The target is a PqqD family protein from a hydrothermal vent metagenome, and the sequence shown may be just one domain of it. The site is a patch of strands and loops, with hydrophobic side chains bordered by polar and acidic ones.

Target sequence: MKDDTCMPMQKQGMISQLVDGEVLILNNQGAEVHQLNEVASLIWSYCDGAHSIDSIALLLLEKYAVSEMQAAKDTAQTVSQFKEKGLLESVDR

Starting minibinder, 88 residues: SEKILSFFAKMIYYYVMNDDDDEEARKELEKELDELAEEYPGAKEAYNAILDMIEELLEEADEEESKEEVIRKALKLMYKKYKKIRKQ

Predicted structure:
Amino acid sequence: MKDDTCMPMQKQGMISQLVDGEVLILNNQGAEVHQLNEVASLIWSYCDGAHSIDSIALLLLEKYAVSEMQAAKDTAQTVSQFKEKGLLESVDR
Amino acid sequence: SEKILSFFAKMIYYYVMNDDDDEEARKELEKELDELAEEYPGAKEAYNAILDMIEELLEEADEEESKEEVIRKALKLMYKKYKKIRKQ
Repeated sequence: MKDDTCMPMQKQGMISQLVDGEVLILNNQGAEVHQLNEVASLIWSYCDGAHSIDSIALLLLEKYAVSEMQAAKDTAQTVSQFKEKGLLESVDR
Repeated sequence: SEKILSFFAKMIYYYVMNDDDDEEARKELEKELDELAEEYPGAKEAYNAILDMIEELLEEADEEESKEEVIRKALKLMYKKYKKIRKQ
């Protein structure tokens, strides 16, 4: 089930490693490497199929001193980038 | 700046998963290393150090440790070193 209001979920079968608050993701048997900065890594950790984009944005407010508008914008943009990079499970049915 | 990180992550995956068993992939890594070394002095020294680290991790791995876990260990060690270099 796919749309912008869906609960984003990490694609299975990738290798990822958290190092000092930043995540490295190896996709397609190591042919693709993605490095996530600290904020993107936190958003990524909530992409478990159980948090909406809005819920993730609220969680950012609890950890970072950013405005509600900035948190919402950053979360939506980051999740969109994950989707464009093929890092999220496809939920279209 | 992400070129060097991406390169070494691909290198780690290749050497752990493929056992240096794909000559074409190896040649492509080495060509990319040559290009990287033009922009980043010390890239070849880092490559050799990471290769030594991978070999040691593989030698120390027991029979039940998965190749994925070896990759995770190598990535952690490589990325910590990368972050120290980037901050200086």

Every structure here is a computed model of the complex, and every binding outcome is a prediction rather than a measurement. Helices 1 and 4 of the binder face the target. Each candidate mutates the reference, the best design so far, which is initially the starting binder. Mutated residues always belong to the binder, and the partners they touch belong to the target.

Q: In helix 1, Lys10 grazes target Gly30 and Ala31. In helix 4, Arg72 hydrogen-bonds to the Ser16 backbone, while Tyr79 covers Val19, Leu24 and Gln35 and hydrogen-bonds to Glu22 and Gln35. What follows from Lys10 to Asn, Arg72 to Tyr and Tyr79 to Phe?

A: The candidate is predicted to bind much worse, and the model cannot place it reliably. Phenylalanine lacks tyrosine's hydrogen-bonding hydroxyl, but any of these mutations could be responsible.

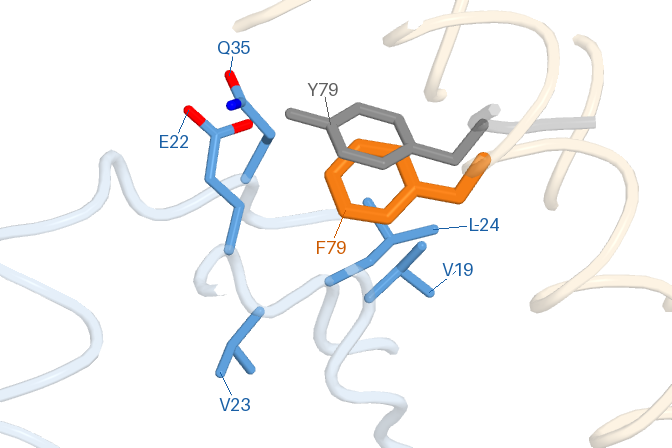
Tyr79 to Phe near target Val19, Glu22, Leu24 and Gln35, with the old side chain gray, the new one orange and target residues blue. The close-ups each come from a single predicted structure, whose polar contacts are dashed; the text counts only contacts that most of the models share.

Q: Ala9, in helix 1, rests against target Val33. How does Ala9 to Phe fare?

A: It is computed to be strongly unfavorable. The ring reaches Leu24, Leu26 and Val33, but binder Leu5 loses Leu24, and binder Leu75 loses Gln17 and Leu26. Its bulk probably holds the neighboring side chains off the target.

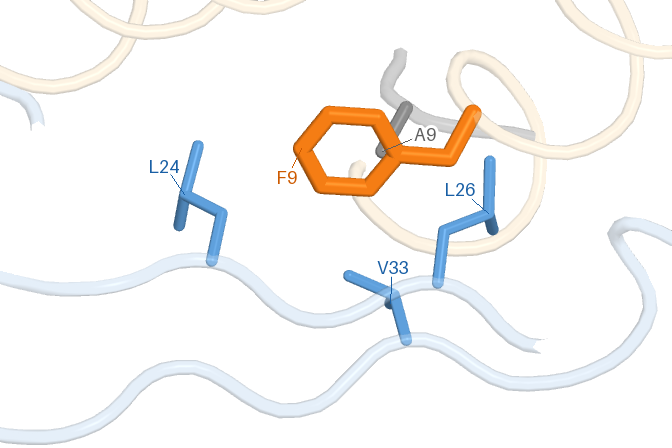
Ala9 to Phe beside target Leu24, Leu26 and Val33.

Q: Take Ala9 to His, again at target Val33, with Lys83 to Leu, where the helix 4 lysine hydrogen-bonds to the Asp20 backbone. What happens?

A: The pair is predicted to impair binding severely, and no dependable docking emerges. Histidine may crowd position 9, and leucine's side chain cannot hydrogen-bond, but the effects are not separated.

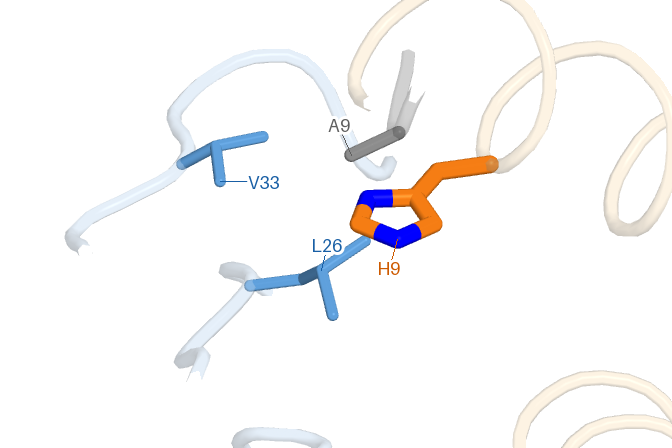
Ala9 to His beside target Leu26 and Val33.

Q: What about Ala9 to Gly, removing the methyl group that meets target Val33?

A: This is predicted to improve binding, and it becomes the reference. Gly9 only brushes Leu26 and Val33, and some hydrophobic contacts nearby fade. However, binder Ser6 gains a hydrogen bond to the Val33 backbone, and Lys83 forms a salt bridge with target Asp20. Glycine usually costs helix stability, but here it may let the helix settle closer.

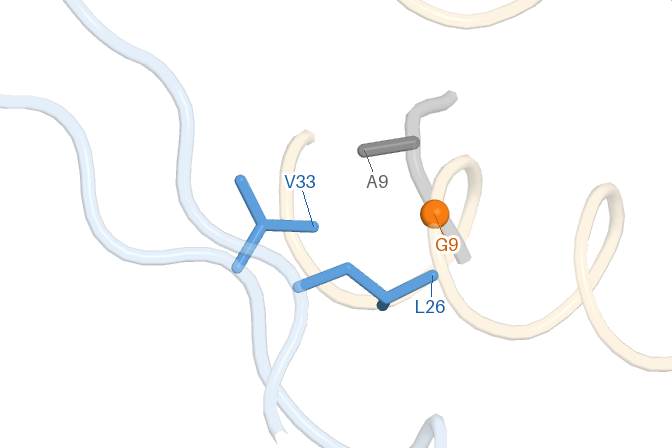
Ala9 to Gly beside target Leu26 and Val33.

Q: Leu5 now touches target Val33, while Ile71 and Lys80 in helix 4 touch Ile15 and Val19, respectively. How do Leu5 to Phe, Ile71 to Phe and Lys80 to Leu do?

A: Together they are predicted to be very harmful. Phe71 adds Leu26 and Leu80 keeps Val19, but Phe5 only skims Val33 and Gln35, and binder Lys83 loses a salt bridge with Glu22. The larger rings may disturb the fit.

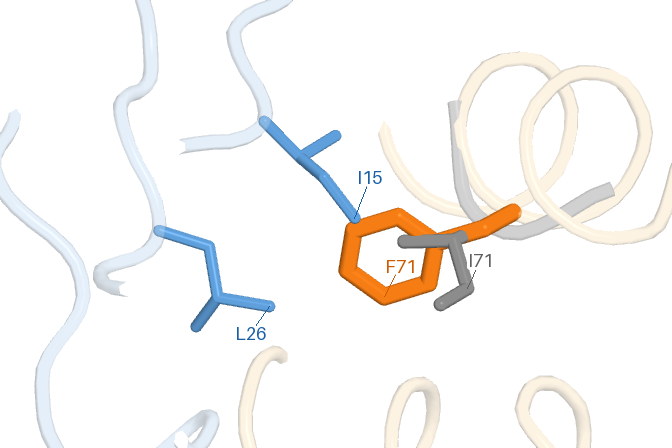
Ile71 to Phe beside target Ile15 and Leu26.

Q: Ser6 contacts target Glu32 and bonds to the Val33 backbone, Lys76 lies along Gln17 and Val19, and Lys80 meets Val19. What comes of Ser6 to Gln, Lys76 to Thr and Lys80 to Arg?

A: The set is predicted to be harmless but no help, so the reference stands. Gln6 keeps the backbone bond, and Thr76 hydrogen-bonds to Gln17. Arg80 pairs with Asp20 as binder Lys83 lets go of it, which looks like trading one salt bridge for another.

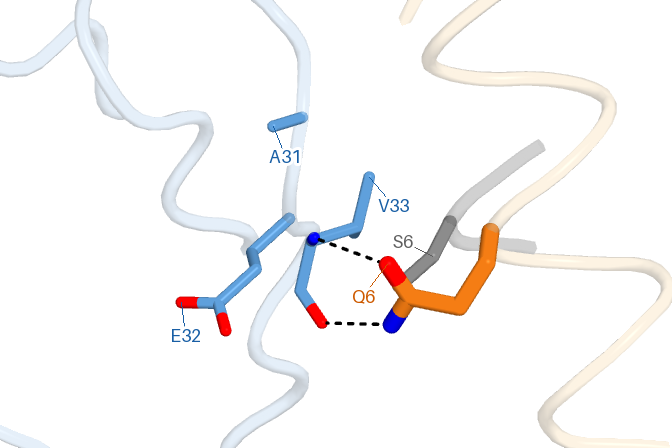
Ser6 to Gln near target Ala31, Glu32 and Val33.

Q: Leu5 sits against target Val33, and Leu75 in helix 4 lightly touches Ile15, Gln17, Leu24 and Leu26. What is the effect of Leu5 to Phe with Leu75 to Tyr?

A: Binding is predicted to be far worse, and the binder's position becomes uncertain. Light contact need not mean spare room, and either ring might be too large.

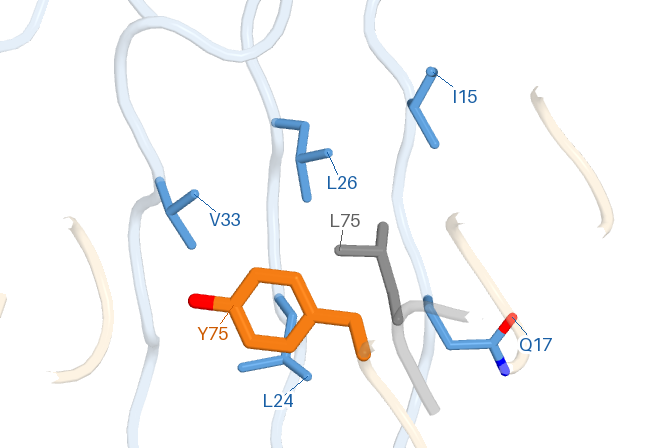
Leu75 to Tyr among target Ile15, Gln17, Leu24, Leu26 and Val33.

Q: Tyr79 spans target Val19, Leu24 and Gln35, with hydrogen bonds to Glu22 and Gln35. What does Tyr79 to Ile do alone?

A: It is computed to be highly unfavorable. Ile79 retains only Val19. Binder Ser6 also loses its backbone bond, and Lys83 its bridge to Glu22. Tyrosine's reach and polar tip probably help seat the whole interface.

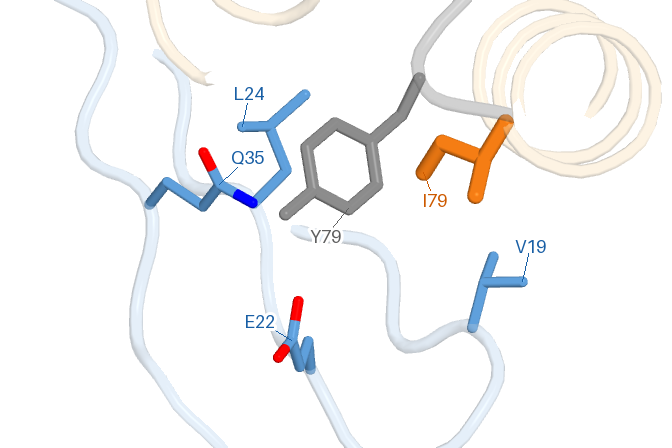
Tyr79 to Ile near target Val19, Glu22, Leu24 and Gln35.

Q: Gly9 brushes target Leu26 and Val33, Tyr13 in helix 1 lies over Leu26, Gln29 and Gly30, and Tyr79 bonds to Glu22 and Gln35. How about Gly9 to Trp, Tyr13 to Met and Tyr79 to His?

A: These are predicted to impair binding greatly, leaving no trustworthy complex to inspect. Crowding at 9 and shorter reach at 79 are both plausible causes.

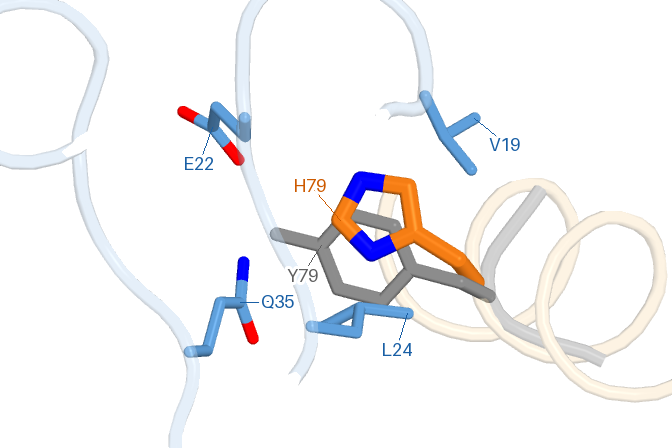
Tyr79 to His near target Val19, Glu22, Leu24 and Gln35.

Q: Ser6 meets target Glu32 and the Val33 backbone, while Met53 in helix 3 has no lasting target contact. What results from Ser6 to Asn with Met53 to Gln?

A: The candidate is predicted to bind better, and both mutations enter the reference. Asn6 keeps serine's contacts, Gln53 makes no steady ones, and binder Tyr13, Lys76 and Lys80 each shed some contact. The contacts do not explain the gain, and neither mutation can be credited alone.

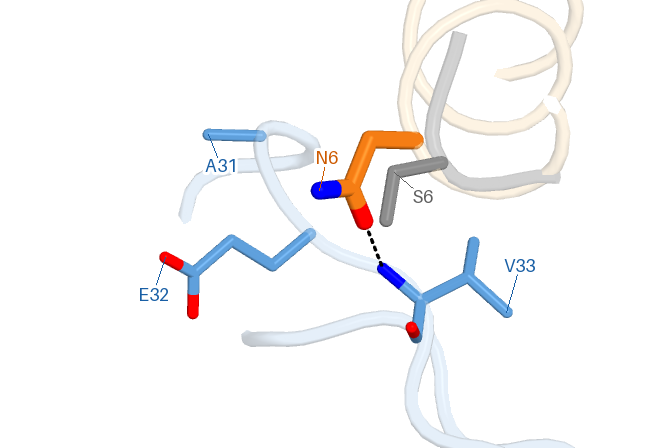
Ser6 to Asn near target Ala31, Glu32 and Val33.

Q: In this reference, Lys80 has no persistent partner on the target. What does Lys80 to Arg do by itself?

A: It is computed to be about neutral and is not retained. Arg80 touches Val19 and forms a salt bridge with Asp20. An exposed ion pair may gain little because water already satisfies both charges.

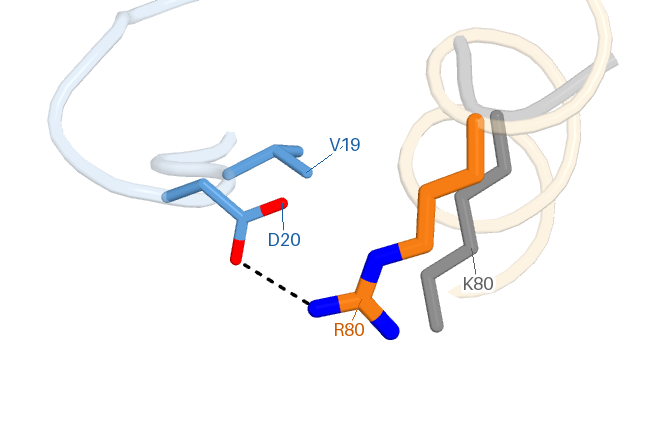
Lys80 to Arg beside target Val19 and Asp20.

Q: Arg72 now lies against target Gln17, and Lys83 just reaches Asp20 and Glu22. How does Arg72 to Leu fare with Lys83 to Arg?

A: The combination is predicted to be very harmful. Yet Leu72 contacts Ile15, Ser16 and Gln17, with a backbone hydrogen bond to Gln17, and Arg83 pairs with Asp20. Binder Leu75 shifts from Gln17 to Leu26. These contacts offer no clear reason for so large a drop.

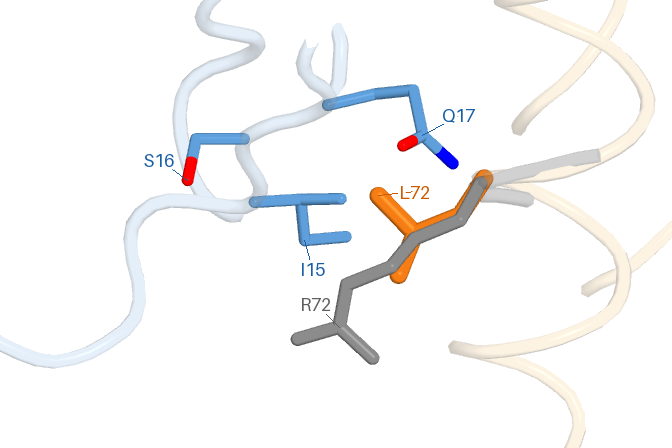
Arg72 to Leu beside target Ile15, Ser16 and Gln17.

Q: Tyr13 covers target Leu26 and Gly30, Ile71 touches Ile15, and Tyr79 bonds to Glu22 and Gln35. What of Tyr13 to Ser, Ile71 to Leu and Tyr79 to Phe?

A: This candidate is predicted to bind worse. Ser13 hardly reaches Leu26, and Leu71 moves from Ile15 to Leu26. Phe79 preserves the ring's packing but loses the hydrogen bonds. Lost coverage and lost polar contacts may both contribute.

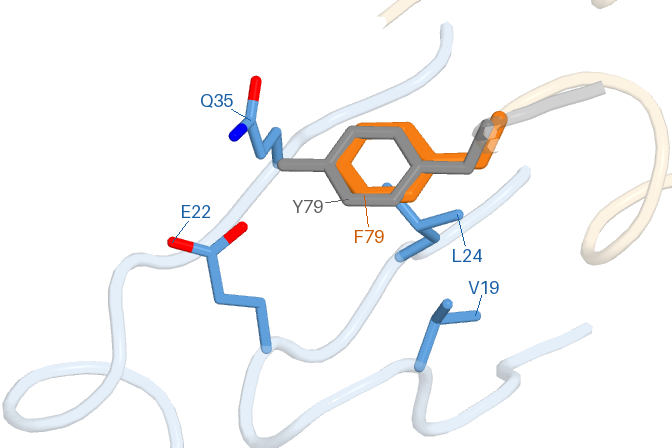
Tyr79 to Phe near target Val19, Glu22, Leu24 and Gln35.

Q: Gly9 skims target Leu26, Gly30 and Val33, while in helix 4 Glu68 touches Ile15 and Leu75 touches Gln17. What happens with Gly9 to Trp, Glu68 to Trp and Leu75 to Val?

A: They are computed to be strongly unfavorable. Trp68 keeps Ile15, and Val75 adds Leu26. Trp9 spreads across Ile15, Leu26, Val33 and the loop between the latter two, but binder Tyr13 loses Leu26 and Gly30, and Ile71 loses Ile15. The large ring at 9 seems to displace its neighbors, though it is not tested alone.

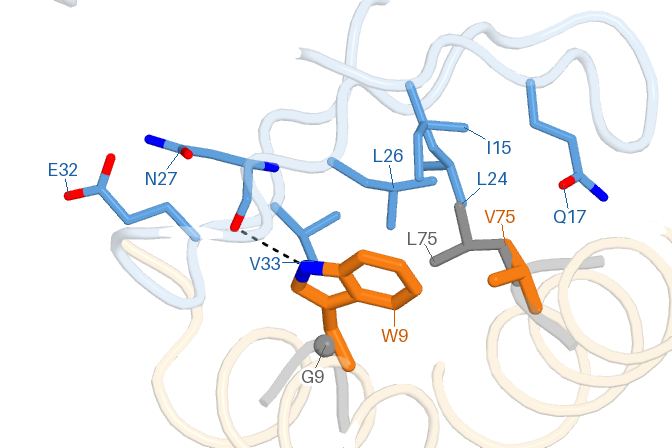
Gly9 to Trp and Leu75 to Val near target Ile15, Gln17, Leu26, Asn27 and Val33.

Q: Glu68 rests on target Ile15, and Arg72 on Gln17. What do Glu68 to Leu and Arg72 to Trp bring?

A: They are predicted to impair binding sharply, with no reliable placement of the binder. Both replace charged side chains with hydrophobic ones, which may suit this partly polar strand poorly.

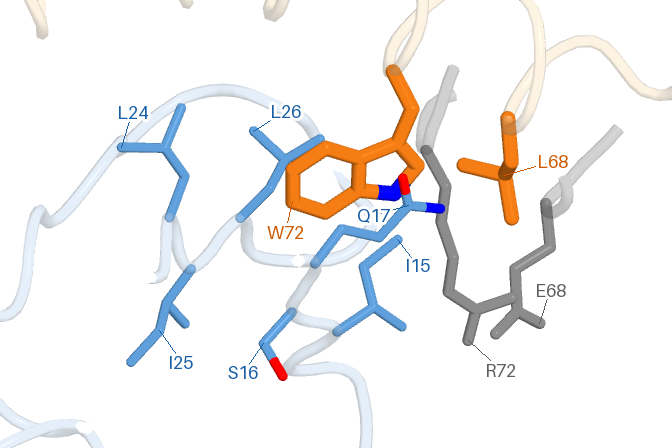
Arg72 to Trp and Glu68 to Leu near target Ile15, Ser16 and Gln17.

Q: Along helix 1, Leu5 meets target Val33, Gly9 lies close to Leu26, Gly30 and Val33, and Tyr13 covers Leu26 and Gly30. How do Leu5 to Tyr, Gly9 to Glu and Tyr13 to Leu perform?

A: Much worse binding is predicted, and the model finds no convincing arrangement. Glu9 would put bulk and charge against hydrophobic residues, although the other mutations may share the blame.

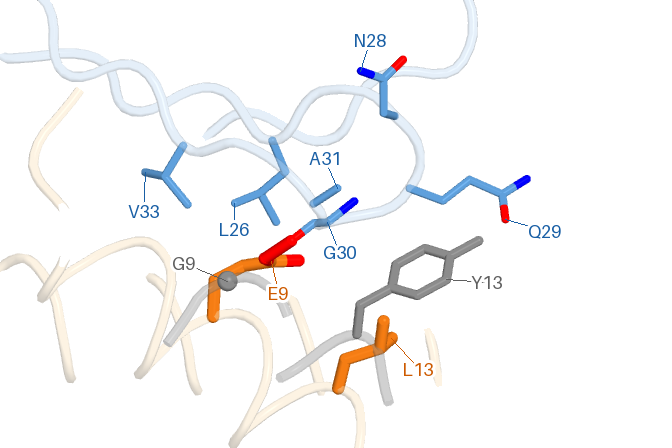
Tyr13 to Leu and Gly9 to Glu near target Leu26, Gln29, Gly30 and Val33.

Q: What does Leu5 to Met do to the contact with target Val33?

A: The mutation is predicted to be harmless, with no real gain, and Leu5 stays. Met5 keeps Val33 and reaches Gln35, while binder Tyr79 loses its hydrogen bond to Gln35. A flexible hydrophobic chain of similar size apparently serves equally well.

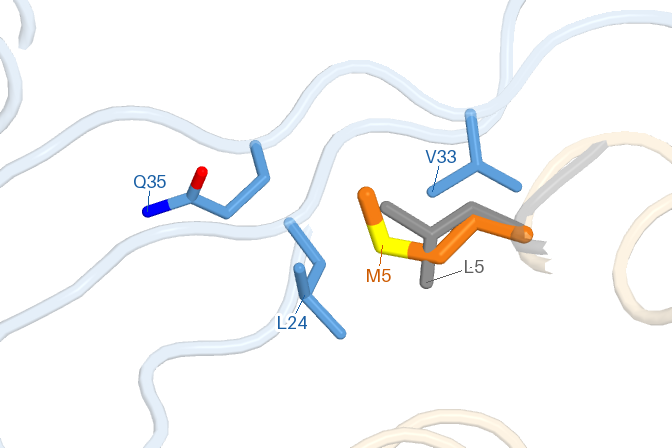
Leu5 to Met near target Leu24, Val33 and Gln35.

Q: Arg72 lies against target Gln17, whereas Glu2 in a loop and Tyr82 in helix 4 have no steady target partners. What follows from Glu2 to Asp, Arg72 to Gln and Tyr82 to Asn?

A: The set is computed to be favorable and becomes the reference. Gln72 keeps Gln17 and hydrogen-bonds to the Ser16 backbone, Asn82 grazes Gln35, and Asp2 still has no partner. Binder Tyr79 gains contact with Asp20 but loses its bond to Gln35. An amide suits the polar groups of a strand, so Gln72 may contribute, but its share is unknown.

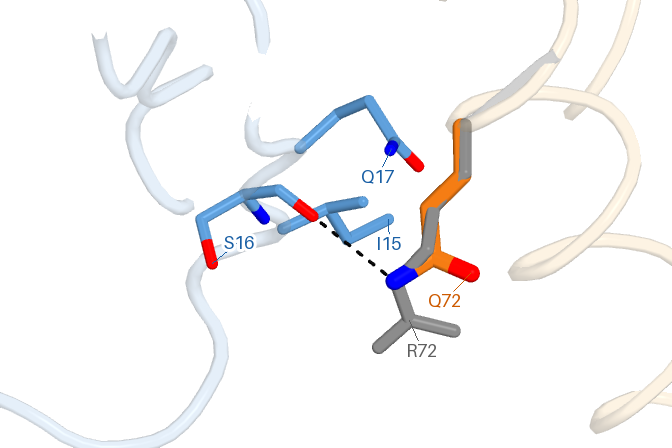
Arg72 to Gln beside target Ile15, Ser16 and Gln17.

Q: Ile71 touches target Ile15, and Lys83 forms a salt bridge with Asp20. What about Ile71 to Val with Lys83 to His?

A: The pair is predicted to be harmful. Val71 still meets Ile15, but His83 has no lasting contact. Histidine is shorter and mostly uncharged, so the missing salt bridge is a likely cause, perhaps alongside valine's smaller size.

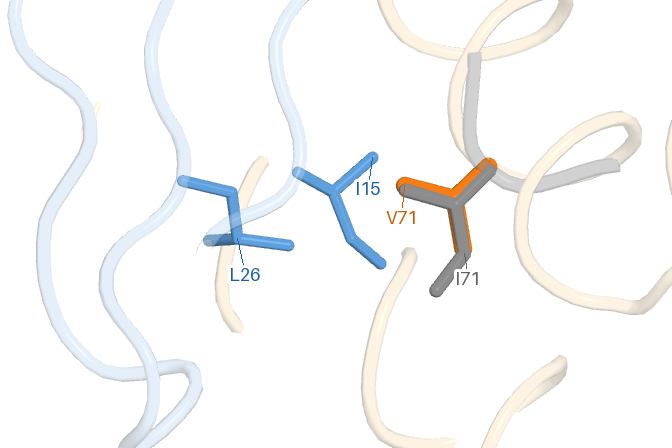
Ile71 to Val beside target Ile15 and Leu26.

The best design carries Glu2 to Asp, Ser6 to Asn, Ala9 to Gly, Met53 to Gln, Arg72 to Gln and Tyr82 to Asn. It is predicted to bind far better than the starting binder, and its interface is modeled with confidence.

Final sequence: SDKILNFFGKMIYYYVMNDDDDEEARKELEKELDELAEEYPGAKEAYNAILDQIEELLEEADEEESKEEVIQKALKLMYKKNKKIRKQ

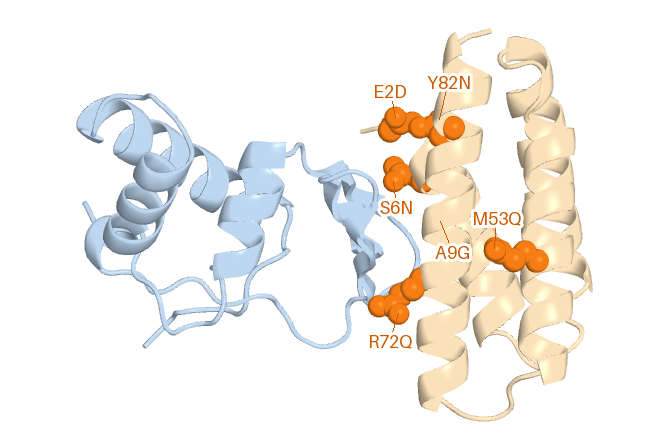
The whole final complex, with the target pale blue, the binder pale orange and side chains that differ from the start as orange spheres.

The predictions favor a close fit over added bulk. The clearest evidence comes from single mutations. Binder position 9, facing target Leu26 and Val33, does best as glycine. At 79, tyrosine far outperforms isoleucine, laying its ring across Val19, Leu24 and Gln35 and hydrogen-bonding to Glu22.

Around these, the favored design has medium hydrophobic side chains: leucine or methionine at 5 against target Val33, Ile71 against Ile15, and Leu75 against Gln17. Binder Tyr13 covers Leu26 and Gly30. Polar side chains complete the interface, with Asn6 bonding to the target's Val33 backbone, Gln72 bonding to its Ser16 backbone, and Lys83 pairing with its Asp20. Most of these preferences rest on combined mutations and are less certain.

The predictions argue against enlarging position 9 or replacing Tyr79, and more tentatively against aromatic rings at 5, 71 and 75 or hydrophobic replacements at 68 and 72. New contacts appear to offer little when they displace the ones already seating the two helices.